# Nanobody replacements against a Plesiomonas lectin domain protein

The target is the ricin B lectin domain-containing protein from Plesiomonas shigelloides.

Target sequence: MDIIQSEKEDVTACGNITAPMVAETYMIKNCQTGGVLADSHGKLVVYIGAEYPDQRWAFIQNDSGMKIVNIHNCRCIADSHGTPVVYSGENYADQYWIMEPTAKAGIFKFKNCENNTYLMADNNKACVDAGAEKPSMLWRVSLV

Starting nanobody (the binder), numbered sequentially rather than by an antibody scheme: EVQLVESGGGLVQAGGSLRLSCVASGITSPFPLMAWYRQPPGNERDWVATIIGSSIIYADSVKGRFTVSRDNAKNTLYLQMNSLEPEDTATYYCWDLKFNIWGQGTLVTVSS

Folding the sequences together gives this model.
């Protein structure tokens, strides 16, 4: 990793940072459940409870789209064949998302660029669906 | 204090063009995510376009006719509106995610 400097795609908060600069970080809260996206020990969950560092995310843009990267552990969200996961390693197309605005400012849908599925919550579980919009597909994005 | 101020609205004939500006003041760095919304008279606010870093996403109703750009040196977000139609008549607002603030709006009226 340290020899290969990716172009604009490197995650400055988790990558090879030459200065103490932190990319802006966000909490991503489900509008239906009130839970926040978290990387709980390598599992993507929608957590209701106390604040922890694994609940903070950065949005990293490149020509292929946008990655959603956990600032605490540098894993990104991917839709692995219909199952949302957190992943570190090789760059795959299922790791890219479109942050789709809604009529309510600050509330977004996240559409997977490869699978055309939307990130949603089912209680404390993260899941995806390609069907019509559901309330659990709506996420409030807040700066932390 | 952080403020957003829109300008460039006015009356234009159908098929015409306008360029809106949104100037951000009181900031120390450009906002990573900003958007244009519009509120047609008597209707709910509609999403127009969002800029995230260097990526721009447009509502289907304006794709190919509207273009967003940004001048970070001037802290200004632009909306270039071409091929305007009467249904584009609205008060246009800019919005930023970081402080969750809106400008006061600028009225665009497209006459037939």
């Amino acid at each position: 990793m340290d020899i290969i400097q990716s172009e604009k795609e490197d995650v400055t908060a988790c990558g090879n940072i030459t200065a103490p600069m932190v990319a802006e970080t966000y909490m991503i809260k489900n509008c239906q459940t009130g839970g926040v996206l978290a990387d709980s020990h390598g599992k993507l969950v929608v957590y209701i409870g106390a604040e922890y560092p694994d609940q903070r995310w950065a949005f990293i843009q490149n020509d292929s789209g946008m990655k959603i990267v956990n600032i605490h552990n540098c894993r990104c969200i991917a839709d692995s064949h219909g199952t949302p996961v957190v992943y570190s390693g090789e760059n795959y197309a299922d790791q890219y998302w479109i942050m789709e605005p809604t009529a309510k400012a600050g509330i977004f849908k996240f559409k997977n660029c490869e699978n055309n599925t939307y990130l949603m919550a089912d209680n404390n579980k993260a899941c995806v669906d390609a069907g019509a919009e559901k309330p659990s597909m709506l996420w409030r994005v807040s700066l932390v | 204090e952080v403020q957003l101020v829109e300008s460039g609205g006015g009356l234009v004939q159908a098929g015409g063009s306008l360029r809106l500006s949104c100037v951000a003041s009181g900031i120390t760095s450009p906002f990573p995510l900003m958007a244009w919304y519009r509120q047609p008279p008597g209707n709910e606010r509609d999403w127009v376009a969002t800029i995230i870093g260097s990526s721009i996403i447009y509502a289907d109703s304006v794709k190919g006719r509207f273009t967003v750009s940004r001048d970070n040196a001037k802290n200004t977000l632009y909306l270039q509106m071409n091929s305007l139609e009467p249904e584009d008549t609205a008060t246009y607002y800019c919005w930023d995610l970081k402080f969750n603030i809106w400008g006061q709006g600028t009225l665009v009226t497209v006459s037939s």

Every structure and every effect on binding reported here comes from computation, not experiment.

Trial 1. The binder takes p.Phe31Leu and p.Leu33Val together in CDR1, where Phe31 has no stable target contact and Leu33 rests against target Phe108. Predicted effect on binding: probable improvement. Leu31 also stays free of the target, Val33 keeps the Phe108 contact, and binder Lys98 now reaches target Glu24. The loop may settle better with smaller side chains, but neither replacement can be credited alone. This variant becomes the working design.

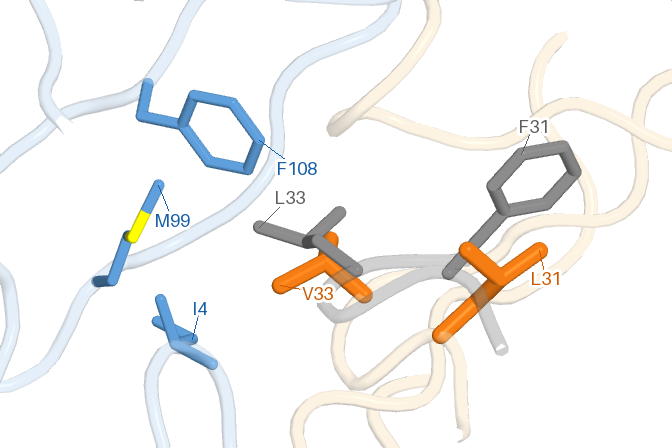
Replacements p.Phe31Leu and p.Leu33Val, with old side chains in gray, new ones in orange, and target Ile4, Met99 and Phe108 in blue. Only one of the repeated predictions is pictured each time, with dashes for its possible hydrogen bonds; the text follows the consensus of the predictions, so the two can differ.

Trial 2. In CDR2, p.Gly53Pro replaces a glycine with no lasting target contact. The prediction flags a possible affinity loss. Pro53 only grazes target Glu24 and Tyr26, so its ring probably restricts the turn for little return. The working design keeps Gly53.

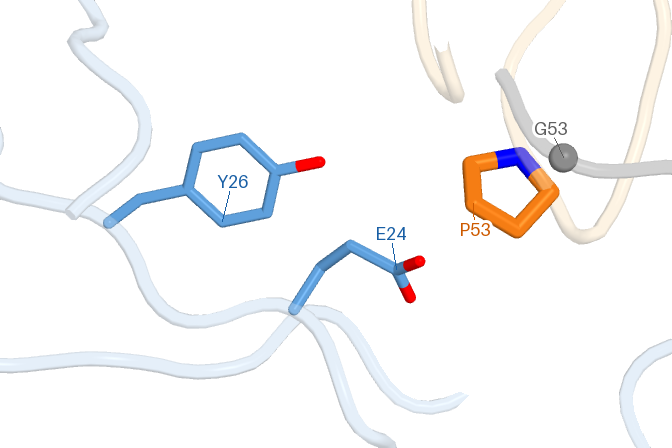
Replacement p.Gly53Pro with target Glu24 and Tyr26, the old binder laid onto the new pose.

Trial 3. In CDR3, p.Leu97Glu replaces a leucine nestled among target Tyr26, Phe108 and Val141. Set against the working design, the variant's predicted binding is far inferior. No reliable bound arrangement emerges, plausibly because this hydrophobic patch offers little to compensate for burying a charge. Leu97 stays.

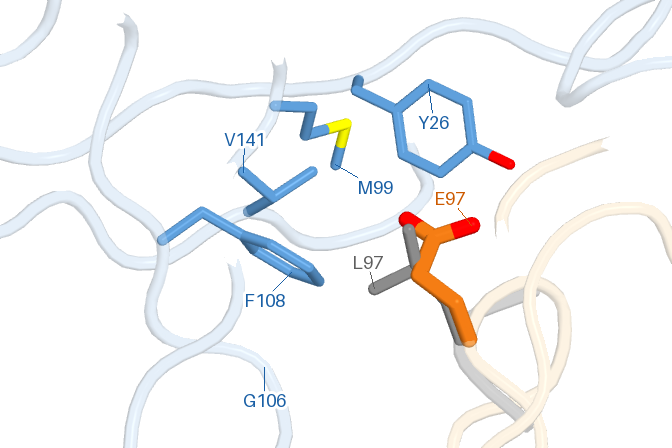
Replacement p.Leu97Glu, laid onto the earlier design's pose, with target Tyr26, Phe108 and Val141.

Trial 4. Replacement p.Ser54Tyr changes a CDR2 serine that has no consistent partner on the target. What it produces in the model is tighter binding. Tyr54 lies against target Gln61 and also hydrogen-bonds to it through the binder backbone. The ring likely supplies packing surface that serine lacks, helping to position the loop. Tyr54 joins the working design.

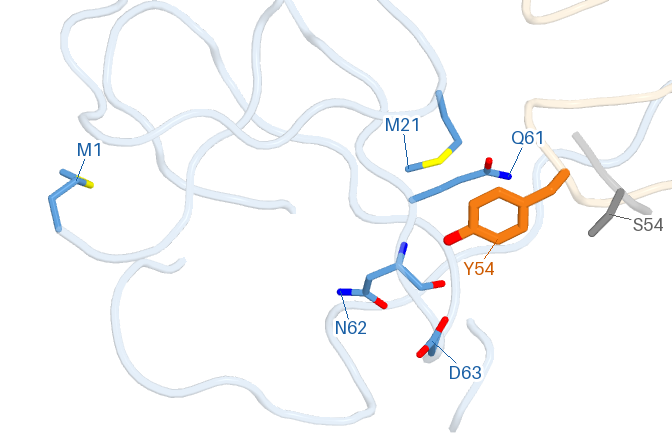
Replacement p.Ser54Tyr with target Gln61, Asn62 and Asp63.

Trial 5. Replacement p.Leu97Phe alters the binder leucine that meets target Tyr26, Phe108 and Val141. Expected effect on binding: probable severe impairment. The variant cannot be placed on the target with confidence. Hydrophobicity alone seems insufficient here, and a flat, larger ring may not fit where leucine does. The replacement is dropped.

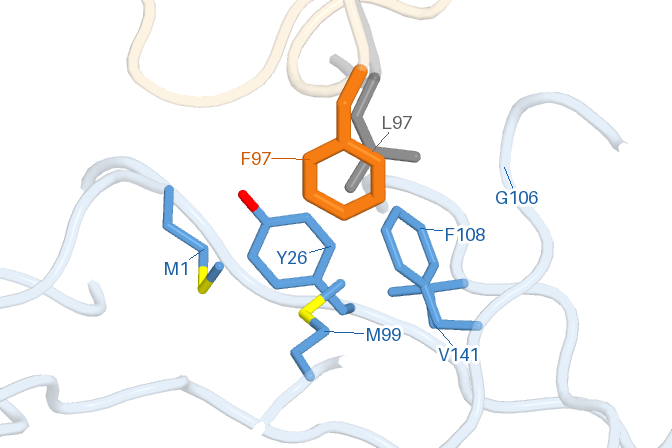
Replacement p.Leu97Phe with target Tyr26, Met99, Phe108 and Val141.

Trial 6. In binder CDR3, p.Phe99Tyr adds a hydroxyl to a ring with no stable target contact. It is flagged as a possible no-op for computed affinity. Tyr99 does not engage the target either, which probably explains the indifference. The working design keeps Phe99.

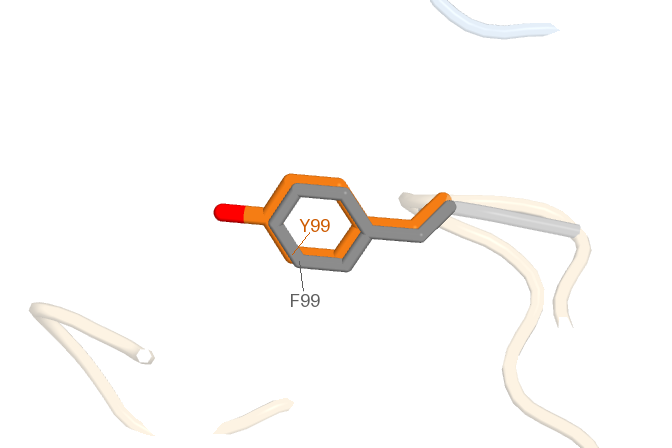
Replacement p.Phe99Tyr, with no target residue close enough to draw.

Trial 7. Replacement p.Thr50Pro changes a CDR2 threonine that leans on target Pro101. Compared with the working design, modelled binding is far inferior. Pro50 still touches Pro101, but other contacts disappear: the hydrogen bond from binder Tyr37 to the target Ala105 backbone, the bond from the binder Ile52 backbone to target Gln61, and the packing of binder Leu97 against target Phe108. Proline lacks a backbone NH and may distort the strand enough to shift the whole binding face. Thr50 stays.

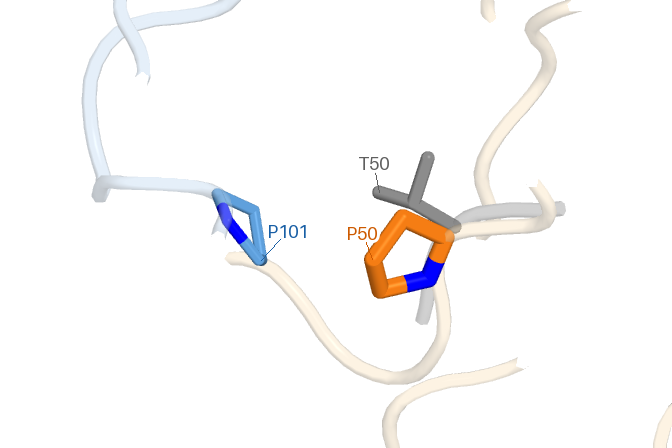
Replacement p.Thr50Pro with target Pro101.

Trial 8. In CDR1, p.Pro32Phe replaces a proline that touches target Glu24 in the starting complex but has no steady partner in the working design. The predicted result is tighter binding. Phe32 packs against target Ile4 and Phe59, suggesting that the ring reaches a nonpolar surface that proline cannot. Phe32 is carried forward.

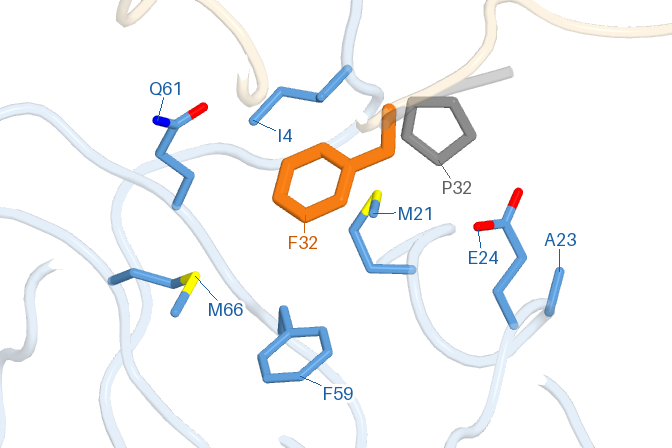
Replacement p.Pro32Phe with target Ile4, Glu24, Phe59 and Met66.

Trial 9. Replacement p.Gly53Asn changes the CDR2 glycine, which now brushes target Gln61. Predicted effect on binding: probable wash. Asn53 touches Gln61 just as lightly. Binder Ile52 and Tyr54 lose their backbone hydrogen bonds to Gln61, and Tyr54 its packing there, while binder Phe32 gains contact with target Tyr26 and Met99. Gains and losses may cancel. Gly53 stays.

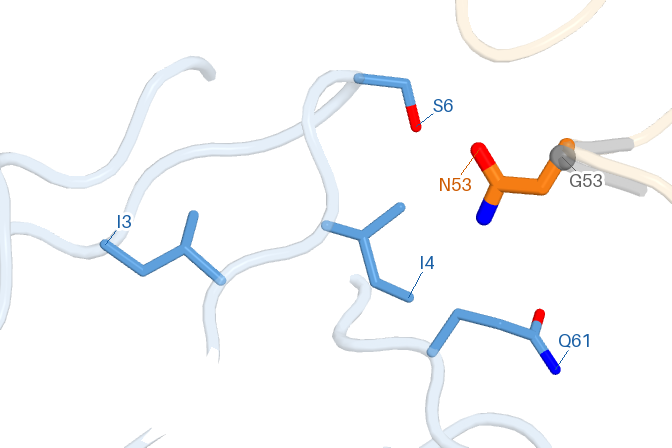
Replacement p.Gly53Asn with target Ile3, Ile4, Ser6 and Gln61.

Trial 10. In CDR2, p.Ile52Pro replaces a residue that sits against target Met99 and bonds through its backbone to target Gln61. The flag is a possible large loss of predicted affinity. Pro52 keeps the backbone bond but leaves Met99, and binder Ser55 loses its hydrogen bond to Gln61, although binder Trp95 gains target Phe108. Proline probably both gives up side-chain reach and strains the entry to the loop. The working design is unchanged.

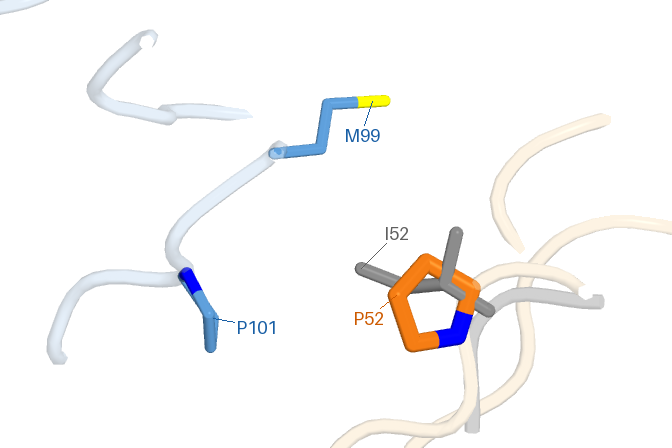
Replacement p.Ile52Pro with target Met99 and Pro101.

Trial 11. Replacements p.Phe32Trp and p.Lys98Phe come together. Binder Phe32 touches target Ile4 and Phe59, while binder Lys98 lies along target Glu24 and Leu143 and forms a salt bridge with Glu24. Against the working design, computed binding is inferior. Trp32 leaves Ile4 and contacts target Tyr26, Phe59, Met66 and Met99. Phe98 keeps the lysine's packing partners but cannot form the salt bridge, and binder Tyr54 loses its backbone bond to target Gln61. The polar losses may outweigh the wider packing, though the replacements' effects cannot be separated. Neither is kept.

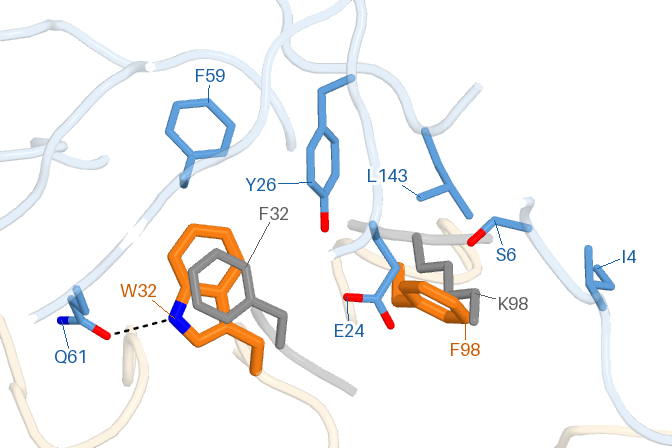
Replacements p.Phe32Trp and p.Lys98Phe with target Ile4, Glu24, Tyr26, Phe59 and Leu143.

Trial 12. The binder takes p.Phe32Ser and p.Ile57Pro, replacing the ring against target Ile4 and Phe59 and a CDR2 isoleucine against target Pro101. What the pair produces is weaker predicted binding. Ser32 touches target Ile3 and hydrogen-bonds to its backbone. Pro57 stays on Pro101, joined by binder Ile52, but binder Ser55 loses its bond to target Gln61. Lost aromatic packing, a constrained CDR2 backbone or both could be responsible. Both replacements are dropped.

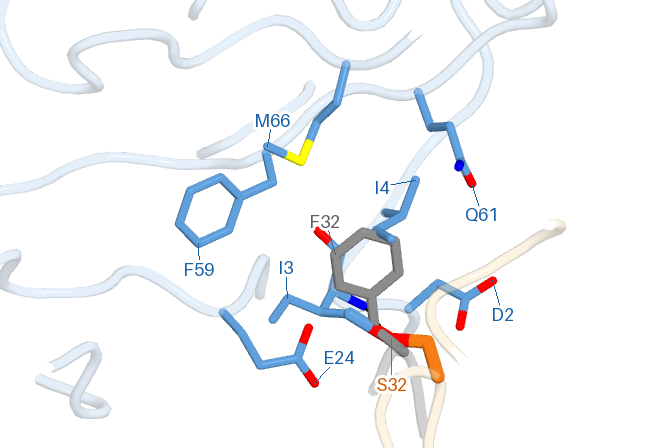
Replacement p.Phe32Ser with target Ile3, Ile4 and Phe59.

Trial 13. Replacement p.Leu97Tyr returns to the CDR3 leucine held by target Tyr26, Phe108 and Val141. Modelled effect on binding: probable severe impairment. As with glutamate and phenylalanine, no dependable complex results. Together, these variants suggest a site that selects for both leucine's shape and its nonpolar character. Leu97 stays.

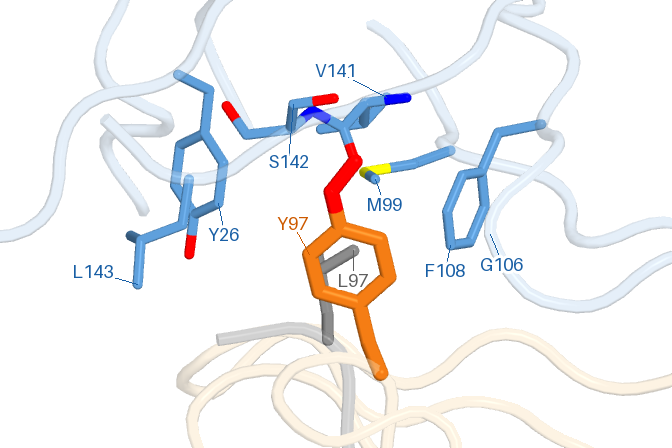
Replacement p.Leu97Tyr with target Tyr26, Phe108, Val141 and Leu143.

Trial 14. In CDR1, p.Leu31Ile swaps a leucine without lasting target contact for its isomer. The prediction flags a possible no-op for affinity. Ile31 likewise finds no partner. Binder Ser29 gains a hydrogen bond to target Glu24, and binder Phe32 reaches target Tyr26 and Met66, so the contacts do not explain the flat result. Leu31 stays.

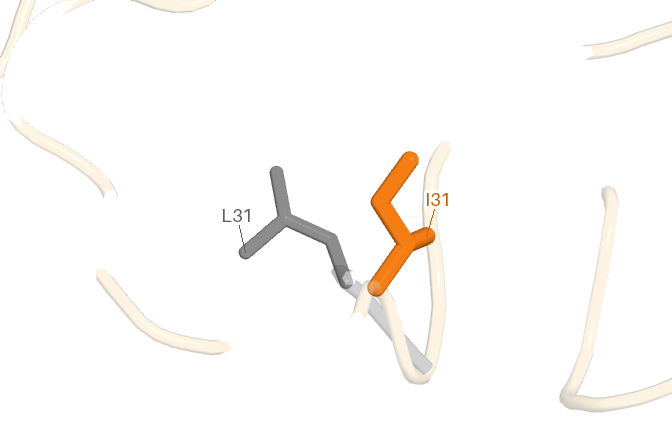
Replacement p.Leu31Ile, with no target residue near enough to show.

Trial 15. Replacement p.Ile52Glu puts a charge where binder Ile52 meets target Met99 and makes a backbone bond to target Gln61. Set against the working design, predicted binding is essentially indistinguishable. Glu52 preserves both interactions, while binder Phe32 gains target Gln61 and binder Trp95 gains target Phe108. Glutamate's methylene groups may stand in for isoleucine without constraining the backbone as proline does. The working design keeps Ile52.

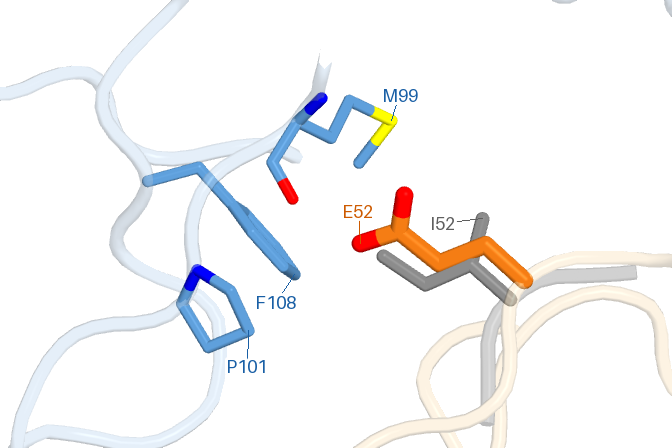
Replacement p.Ile52Glu with target Met99, Pro101 and Phe108.

Trial 16. In CDR3, p.Trp95Thr replaces a tryptophan lying over target Ala105 and Gly106. What it produces in the model is much weaker binding. No trustworthy placement on the target is found. A broad indole probably covers these small residues in a way that threonine cannot. Trp95 stays.

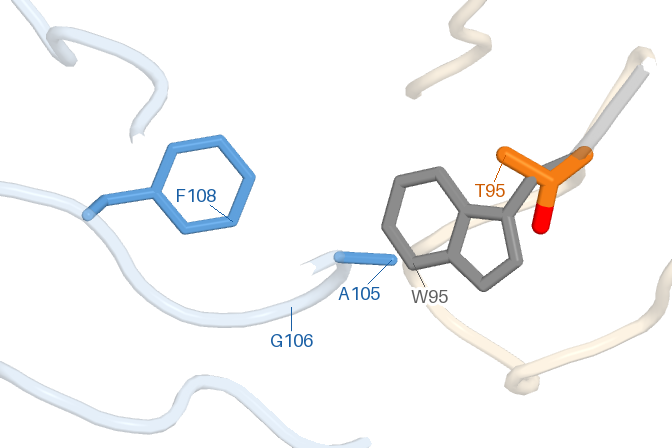
Replacement p.Trp95Thr, laid onto the earlier design's pose, with target Ala105, Gly106 and Phe108.

The best design overall is the working design from trial 8, carrying p.Phe31Leu, p.Pro32Phe, p.Leu33Val and p.Ser54Tyr. Its interface is modelled with confidence, and its predicted binding is far better than the starting nanobody's.

Final sequence: EVQLVESGGGLVQAGGSLRLSCVASGITSPLFVMAWYRQPPGNERDWVATIIGYSIIYADSVKGRFTVSRDNAKNTLYLQMNSLEPEDTATYYCWDLKFNIWGQGTLVTVSS

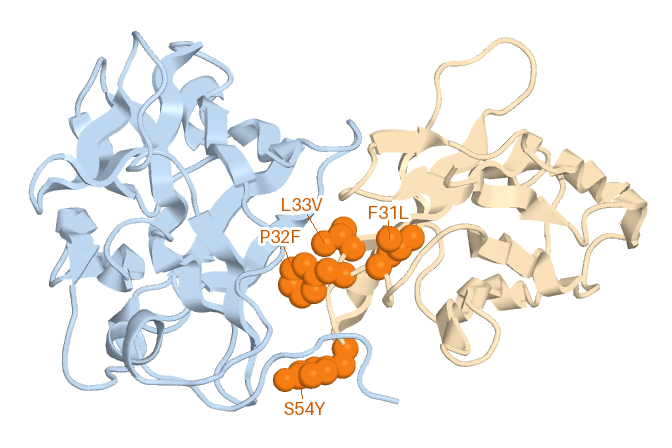
The whole final complex, with the target pale blue, the binder pale orange, and side chains that differ from the start as orange spheres.

For this target, the predictions favor a CDR3 with a broad aromatic at binder position 95 over target Ala105 and Gly106, and leucine at 97 against target Tyr26, Phe108 and Val141. They also favor phenylalanine at binder position 32 against target Ile4 and Phe59, and tyrosine at 54 beside target Gln61, which hydrogen-bonds with binder Ser55 and the backbone at 52 and 54. Binder Lys98 pairs with target Glu24, though its contribution is not isolated. The binder's Trp47, Thr50 and Ile57 surround target Pro101, and its Tyr37 and Trp102 meet target Ala105, but the framework residues among these are untested.

Binder Ile31, Glu52, Asn53 and Tyr99 are each tolerated without predicted gain. The predictions argue against glutamate or an aromatic ring at 97, a small side chain at 95, and proline at CDR2 positions 50, 52 and 53.